Substitutions in a minibinder against a Chromatiaceae Tat pathway signal sequence domain protein

The target was a Tat pathway signal sequence domain protein from Chromatiaceae, possibly a single domain of a larger chain. Its site consisted mainly of β-strands, one with backbone available for pairing, and adjoining loops.

Target sequence: MTQSSRIPSALALVTTLFCAPAQAATPPEGGLEVELNKLEQRADACVTYLVFGNRTAVDLTSLQLELVLFDDQGLIQQRLALEAAPLAAGKTSVKLFEVADTRCEQIGRILVNGIGACSSAEGTLTDCLQRIEPSSRLSTKLFK

Starting minibinder, 63 residues: MIERLRFDDFEDFLRVYRELAEELDVDDDDILPYSRVYPDSGRVEYYIYVLKDGKLEAFESEA

The two are predicted to dock like this:
Amino acid sequence: MTQSSRIPSALALVTTLFCAPAQAATPPEGGLEVELNKLEQRADACVTYLVFGNRTAVDLTSLQLELVLFDDQGLIQQRLALEAAPLAAGKTSVKLFEVADTRCEQIGRILVNGIGACSSAEGTLTDCLQRIEPSSRLSTKLFK
Amino acid sequence: MIERLRFDDFEDFLRVYRELAEELDVDDDDILPYSRVYPDSGRVEYYIYVLKDGKLEAFESEA
């Protein structure tokens, strides 16, 4: 007749803590982040700072954006092409342009109107506009 | 010392920028692409700013 001294199972108190959002470090596919980070007023121009983040697994050898600038009345002011590559997978890069004879508050919004070229060493990529994720730290918006 | 290359054509600017970035092993701190847009005319000027003491030559080009 034996038996009985088994396990104390005590554990009682587990406070719950949701704490740590176990954020997986890598998103599955990833996008091309473009952030309007700063407008810097200069004496004869407004300097525009764009921060590009390549969150994909692909090294880009070309990424040409077609931008359209709208003024503060909503009228089209200017179009330009911007090359953001080379832009390696995971890389963040800053590109600048300036708008002559313009005060920064006259720039109402900036549209990523299209992609002129998007490629890797393996060839042309056709879905880059869909991957563009525009954002802004300013009241001036960057959109697609 | 900083030198400036100027282009009026995007494809010419792009070709030279890619050559500088690849062949001369120059990182982003030594080469800065830059554009100036002119709303009244719609014209765009493209520049590459290059650090001269890094042994790069200045190239000016207009289309």

All structures and outcomes described here were computed, and none was measured in a laboratory.

In the starting model, the binder's second strand ran alongside the target, with backbone hydrogen bonds from binder S35 to target E98 and from binder V37 to target E98 and A100. The binder's first helix lay against the region around target E83. Each trial was compared with the current lead, the best design up to that point.

Trial 1. P33I and R36K together had a positive predicted effect. In the binder's second strand, I33 kept the proline's contact with target K95, reached target P86 and formed a backbone hydrogen bond with target L96. Proline has no amide hydrogen to donate, so replacing it plausibly extended the strand pairing. Binder K36 still touched target E98 but lacked the arginine's salt bridges to target D44 and E98. The pose shifted, bringing binder F13 and L14 to target P86 and binder D28 to target K91. Neither substitution could be credited alone, and both were carried forward.

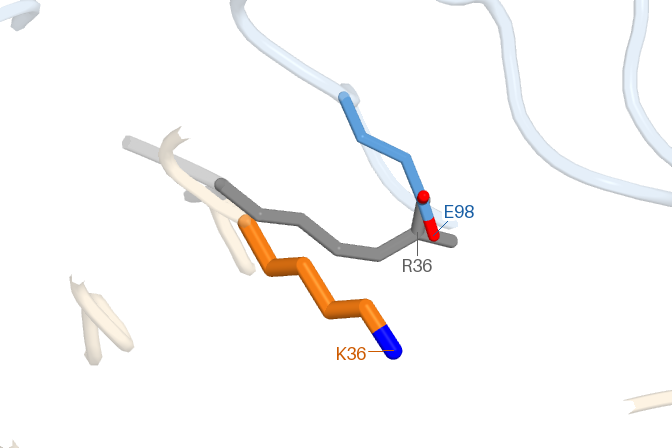
R36K beside target E98, with the old binder overlaid on the new pose, the old side chain gray, the new one orange and the target blue. Only one of the repeated predictions is pictured each time, with dashes for its possible hydrogen bonds; the text goes by what most predictions agree on, which may be fewer bonds.

Trial 2. F10N, in the first helix, was predicted to diminish binding sharply. The asparagine stayed against target E83 and added a hydrogen bond to it, but binder F13 left target P86 and binder D28 lost its salt bridge to target K91. A small polar group apparently could not replace the ring in seating the helix.

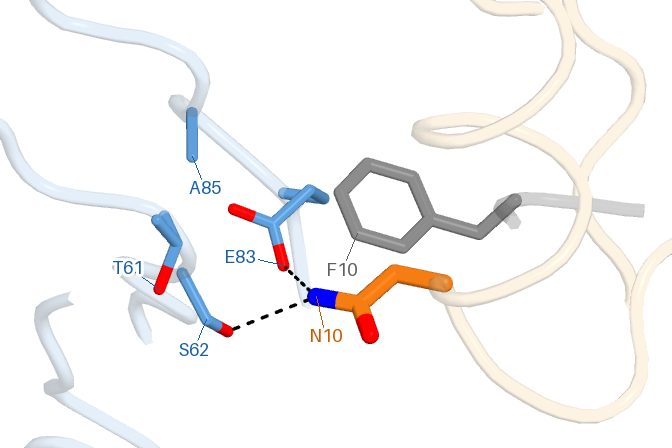
F10N with target T61, S62, E83 and A85.

Trial 3. P39S gave a much poorer predicted binder. The proline, in the loop after the second strand, had rested on target Q78 and V99. The variant could not be placed reliably, so its contacts were unknown. Serine may have lacked both the nonpolar surface and the rigidity of the ring.

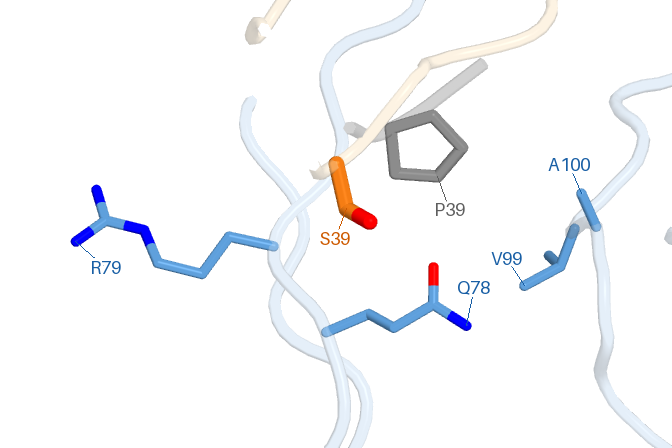
P39S with target Q78, R79, V99 and A100.

Trial 4. The predicted effect of D28N was strongly negative. This binder loop residue still touched target K91, but their salt bridge disappeared. Because asparagine is close to aspartate in size and is neutral, the loss of negative charge beside the lysine was the likely cause.

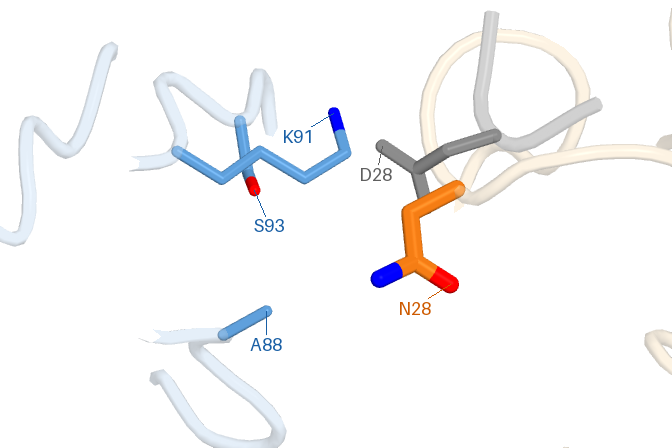
D28N near target A88, K91 and S93.

Trial 5. F10Y was predicted to be severely damaging. The phenylalanine had lain against target E83, whereas the tyrosine variant had no dependable pose. Only a hydroxyl was added, which, together with F10N, suggested that this helix position accommodated polar groups poorly.

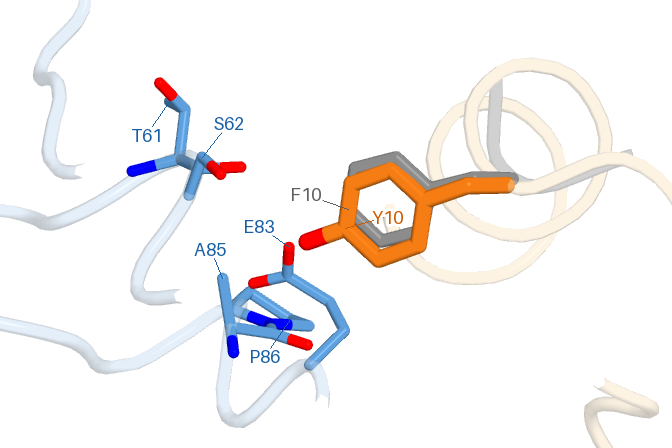
F10Y overlaid on the earlier design's pose, with target T61, S62, E83, A85 and P86.

Trial 6. L14V, also in the first helix, greatly diminished predicted binding. The leucine had contacted target P86, and with valine the binder's placement became uncertain. Valine is shorter and, being β-branched, less suited to a helix, so either lost reach or a less stable helix could have been responsible.

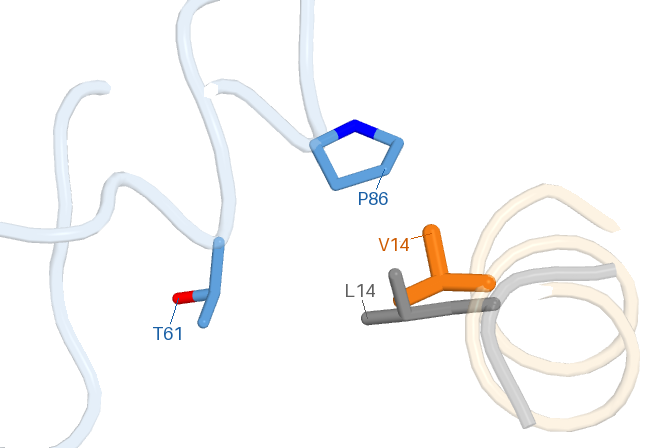
L14V overlaid on the earlier design's pose, with target T61 and P86.

Trial 7. Y34F had a large negative predicted effect. From the second strand, the tyrosine had lain against target L96 and E98 and hydrogen-bonded to E98. No reliable pose emerged for the variant. Phenylalanine keeps the ring and lacks only the hydroxyl, which implicated that hydrogen bond.

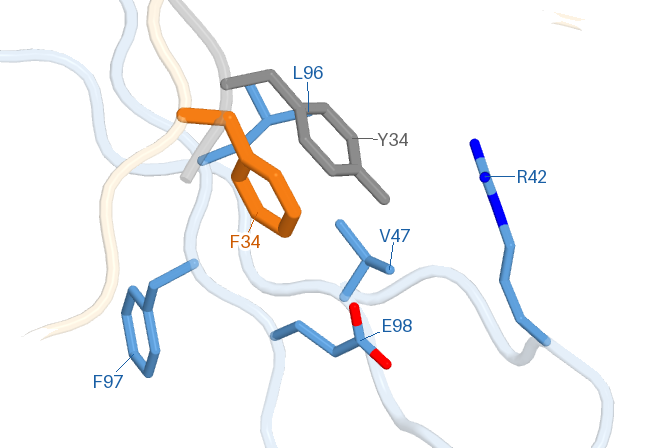
Y34F among target R42, V47, L96, F97 and E98.

Trial 8. Combining F10K with Y34V produced a far poorer predicted binder. Binder K10 added a salt bridge to target E83, and binder K36 gained one to target E98. However, binder V34 kept only its contact with target L96, losing E98, and binder F13 left target P86. The new charge pairs evidently did not compensate for removing the aromatic side chains, although the share of each substitution was unresolved.

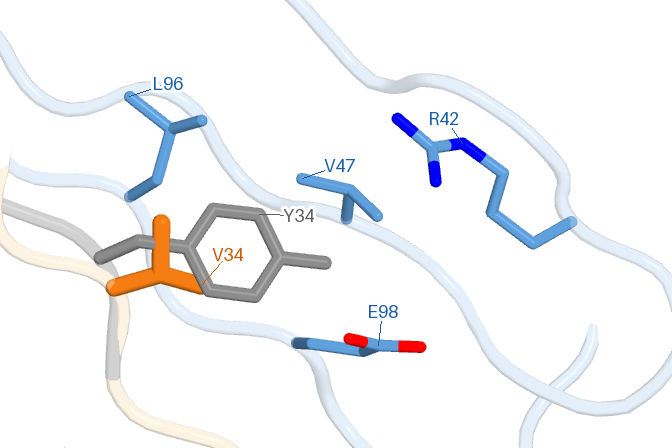
Y34V with target R42, V47, L96 and E98.

Trial 9. S35I, V37I and A63V were jointly predicted to be highly damaging. Binder S35 had paired with the backbone of target L96 and E98 and touched target F97, while binder V37 had paired with target E98 and A100 and touched target L80 and L82. The binder's terminal A63 had no persistent contact. The variant's position could not be established. Extra bulk along the paired strand may have interfered, but no single cause was isolated.

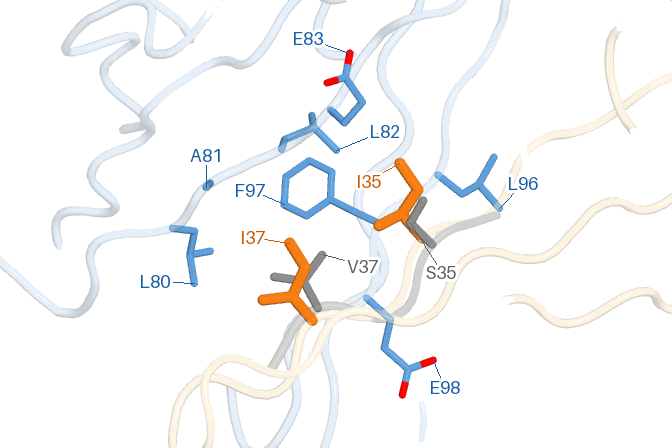
V37I and S35I with target L80, A81, L82, E83, L96, F97 and E98.

Trial 10. S35T, V37I and K52E were jointly predicted to be advantageous. Binder T35 and I37 preserved the backbone pairing and earlier side-chain contacts, and I37 now joined T35 against target F97. Binder P39 also reached target A100, while E52, in a binder loop, made no lasting contact. Fuller coverage of the hydrophobic patch was a plausible explanation, though credit could not be divided. Since V37I also appeared in trial 9, that loss more probably involved S35I or A63V. All three substitutions entered the current lead.

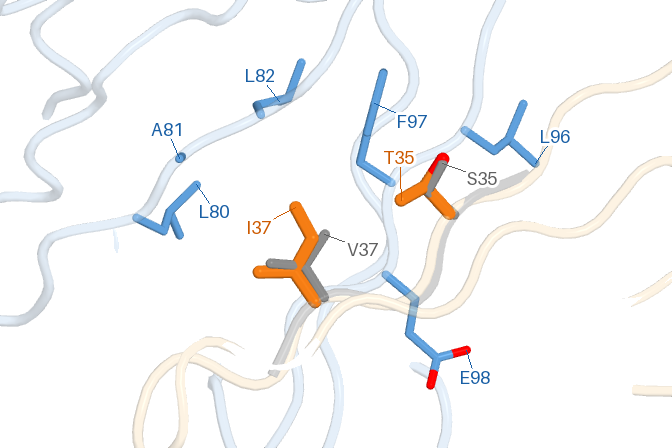
V37I and S35T with target L80, A81, L82, L96, F97 and E98.

Trial 11. A63R was predicted to be tolerated, with no clear gain, and was not adopted. The terminal alanine had only grazed target R42. Arginine formed a salt bridge with target E40 and a hydrogen bond with target Y49, and binder E60 gained a salt bridge to target K38. The arginine also sat close to the positive target R42, which may have offset these additions.

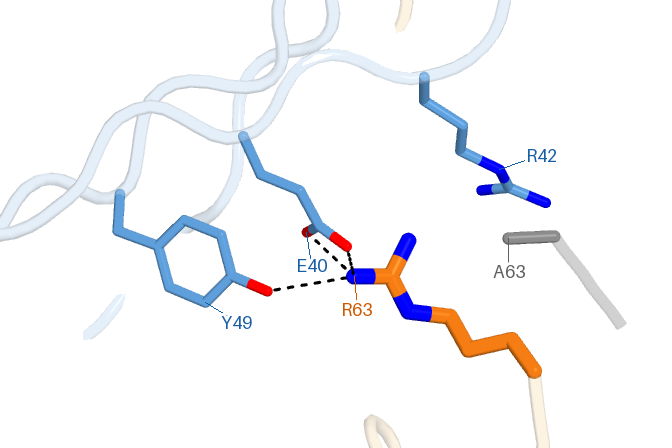
A63R with target E40, R42 and Y49, the old binder overlaid on the new pose.

Trial 12. F13M was predicted to boost binding and was carried forward. The phenylalanine in the first helix had rested on target P86, whereas methionine only brushed target A85 and P86. Elsewhere, binder F10 reached target A85, binder E60 formed a salt bridge with target K38, and binder I37 lost target L80. The methionine's own contacts did not explain the gain; its flexibility may have let the helix settle more favorably.

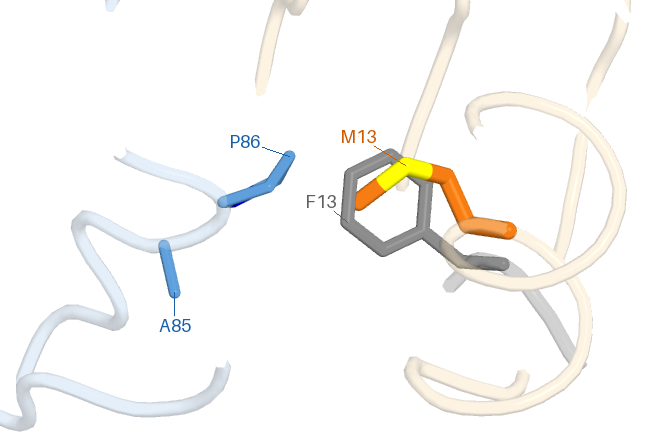
F13M beside target A85 and P86.

Trial 13. D40K left predicted binding essentially unchanged and was not retained. The aspartate, in a binder loop, had sat near the likewise negative target D101, and lysine made only marginal contact with that residue. Reversing the charge brought no evident benefit, suggesting that the repulsion had cost little.

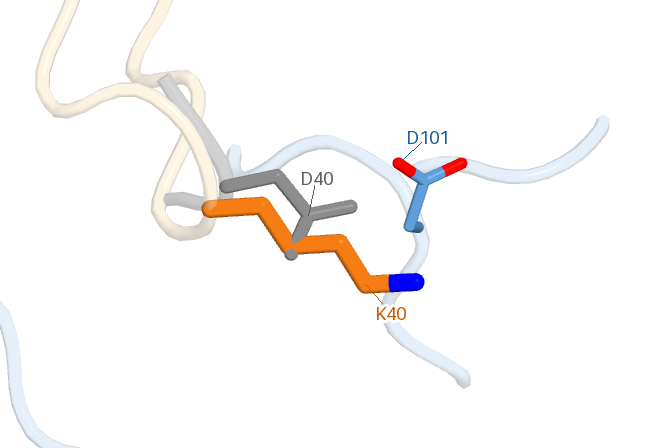
D40K near target D101.

Trial 14. A63R, now applied to the current lead containing M13, had a neutral predicted effect and was not kept. Alanine had lightly touched target R42, and this time arginine held no stable contact. The interactions seen in trial 11 thus seemed incidental, as might be expected at a mobile chain end.

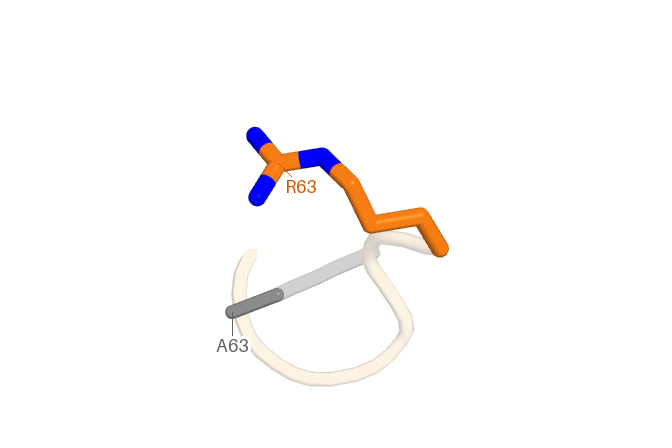
A63R with the old binder overlaid on the new pose and no target residue near enough to draw.

Trial 15. P39L was predicted to diminish binding greatly. Leucine kept the contacts with target Q78 and V99 but not A100, and the pose moved. Binder Y38 also left target A100, while binder I33 lost its contact with target K95 and its backbone bond to target L96. As both serine and leucine fared badly, proline's compact, constrained shape probably mattered more than hydrophobicity alone.

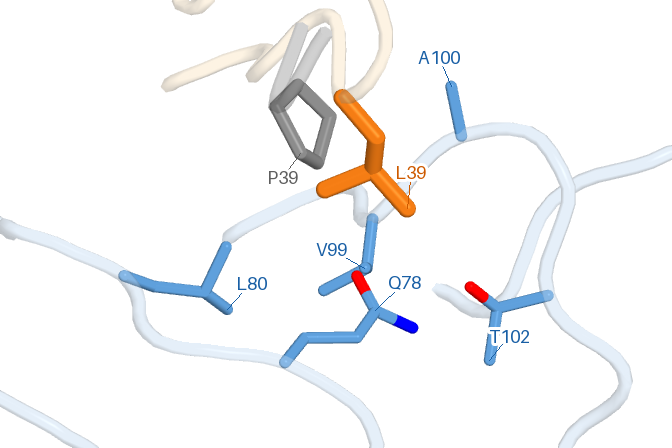
P39L with target Q78, L80, V99, A100 and T102.

Trial 16. The combination of D29W, I37W and D40H had a strongly negative predicted effect. Binder loop position 29 lost its salt bridge to target K91, and binder H40 came to rest on target D101. Binder W37 kept its backbone bonds but exchanged target L82 and F97 for L69, Q78, L80 and V99. In the shifted pose, binder F10, D28 and I33 lost their packing against target A85, K91 and P86, respectively. Either the bulk at position 37 or the missing charge at position 29 could have contributed.

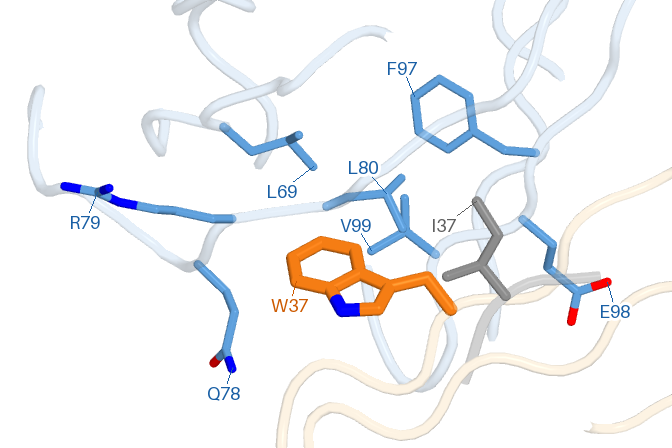
I37W among target L69, Q78, R79, L80, F97, E98 and V99.

Trial 17. D28E was predicted to be tolerated but did not displace the current lead. Glutamate stayed against target K91 without the aspartate's salt bridge. The neutral asparagine of trial 4 had shown the same contact pattern and fared far worse, so negative charge near the lysine appeared more important than a particular bridge geometry.

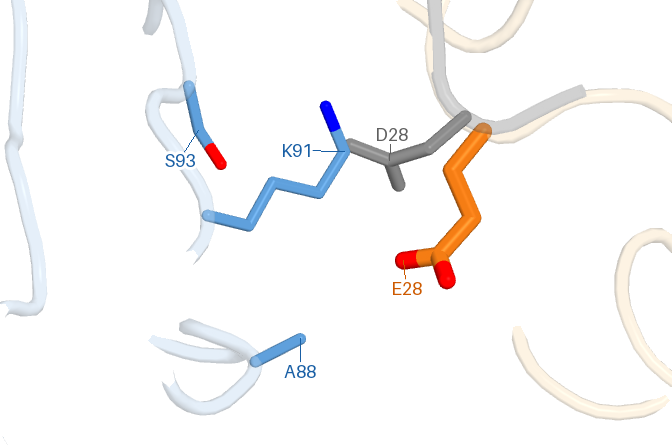
D28E near target A88, K91 and S93.

Trial 18. L32M with L56M gave a poorer predicted binder, and neither was kept. In the second strand, L32 had skimmed target V94 and L96, and methionine skimmed only L96. In the second helix, position 56 lost its contact with target Y49. Binder E60 also lost its salt bridge to target K38 and its hydrogen bond to target Y49, and binder I33 left target K95. A loosened second helix was a possible cause, but the substitutions were not tested separately.

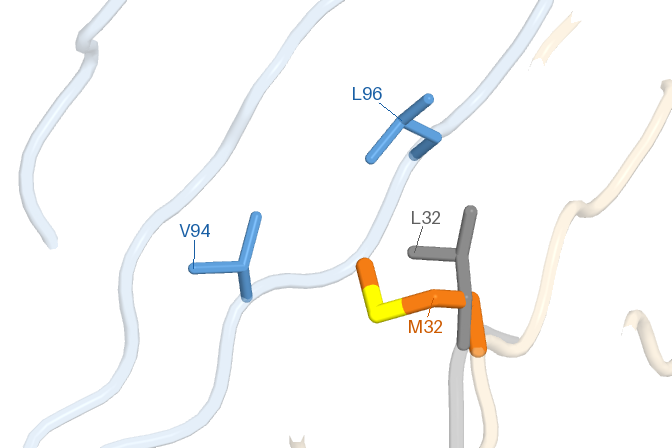
L32M beside target V94 and L96.

The best design overall came from trial 12 and carried F13M, P33I, S35T, R36K, V37I and K52E. It was a far better predicted binder than the starting design, and its interface was modelled with confidence.

Final sequence: MIERLRFDDFEDMLRVYRELAEELDVDDDDILIYTKIYPDSGRVEYYIYVLEDGKLEAFESEA

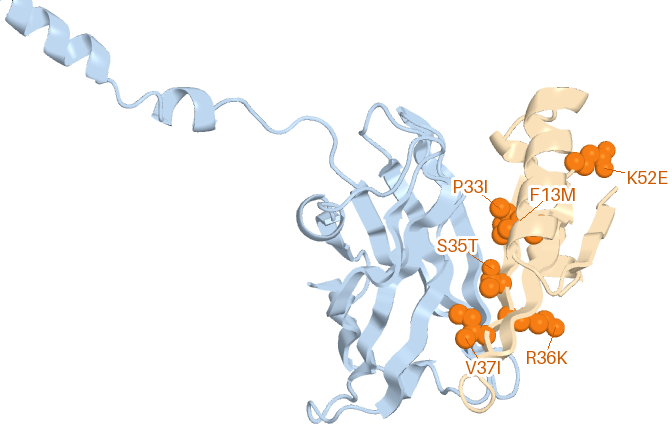
The whole final complex, with the target pale blue, the binder pale orange and the side chains that differ from the start as orange spheres.

Against this target, the predictions favored a binder strand, positions 33 to 37, paired with the backbone of target L96, E98 and A100. The preferred strand had isoleucine at 33 against target P86 and K95, threonine at 35 against target F97, and isoleucine at 37 against target L82 and F97, although each arrived with other substitutions. Single substitutions supported tyrosine at binder position 34, with its hydroxyl available to target E98, and proline at 39 against target Q78, V99 and A100.

Around that strand, the predictions favored nonpolar side chains on the binder's first helix facing target E83, A85 and P86: phenylalanine at 10, leucine at 14, and methionine over phenylalanine at 13. They also favored an acidic residue at binder position 28 near target K91 and, less certainly, keeping binder D29 there and binder L56 against target Y49. Positive charge at binder positions 40 and 63 offered no predicted advantage. The binder changes to avoid were polar groups at 10, a shorter branched residue at 14, loss of the charge at 28, the hydroxyl at 34 or the proline at 39, and probably excess bulk at 35 or 37.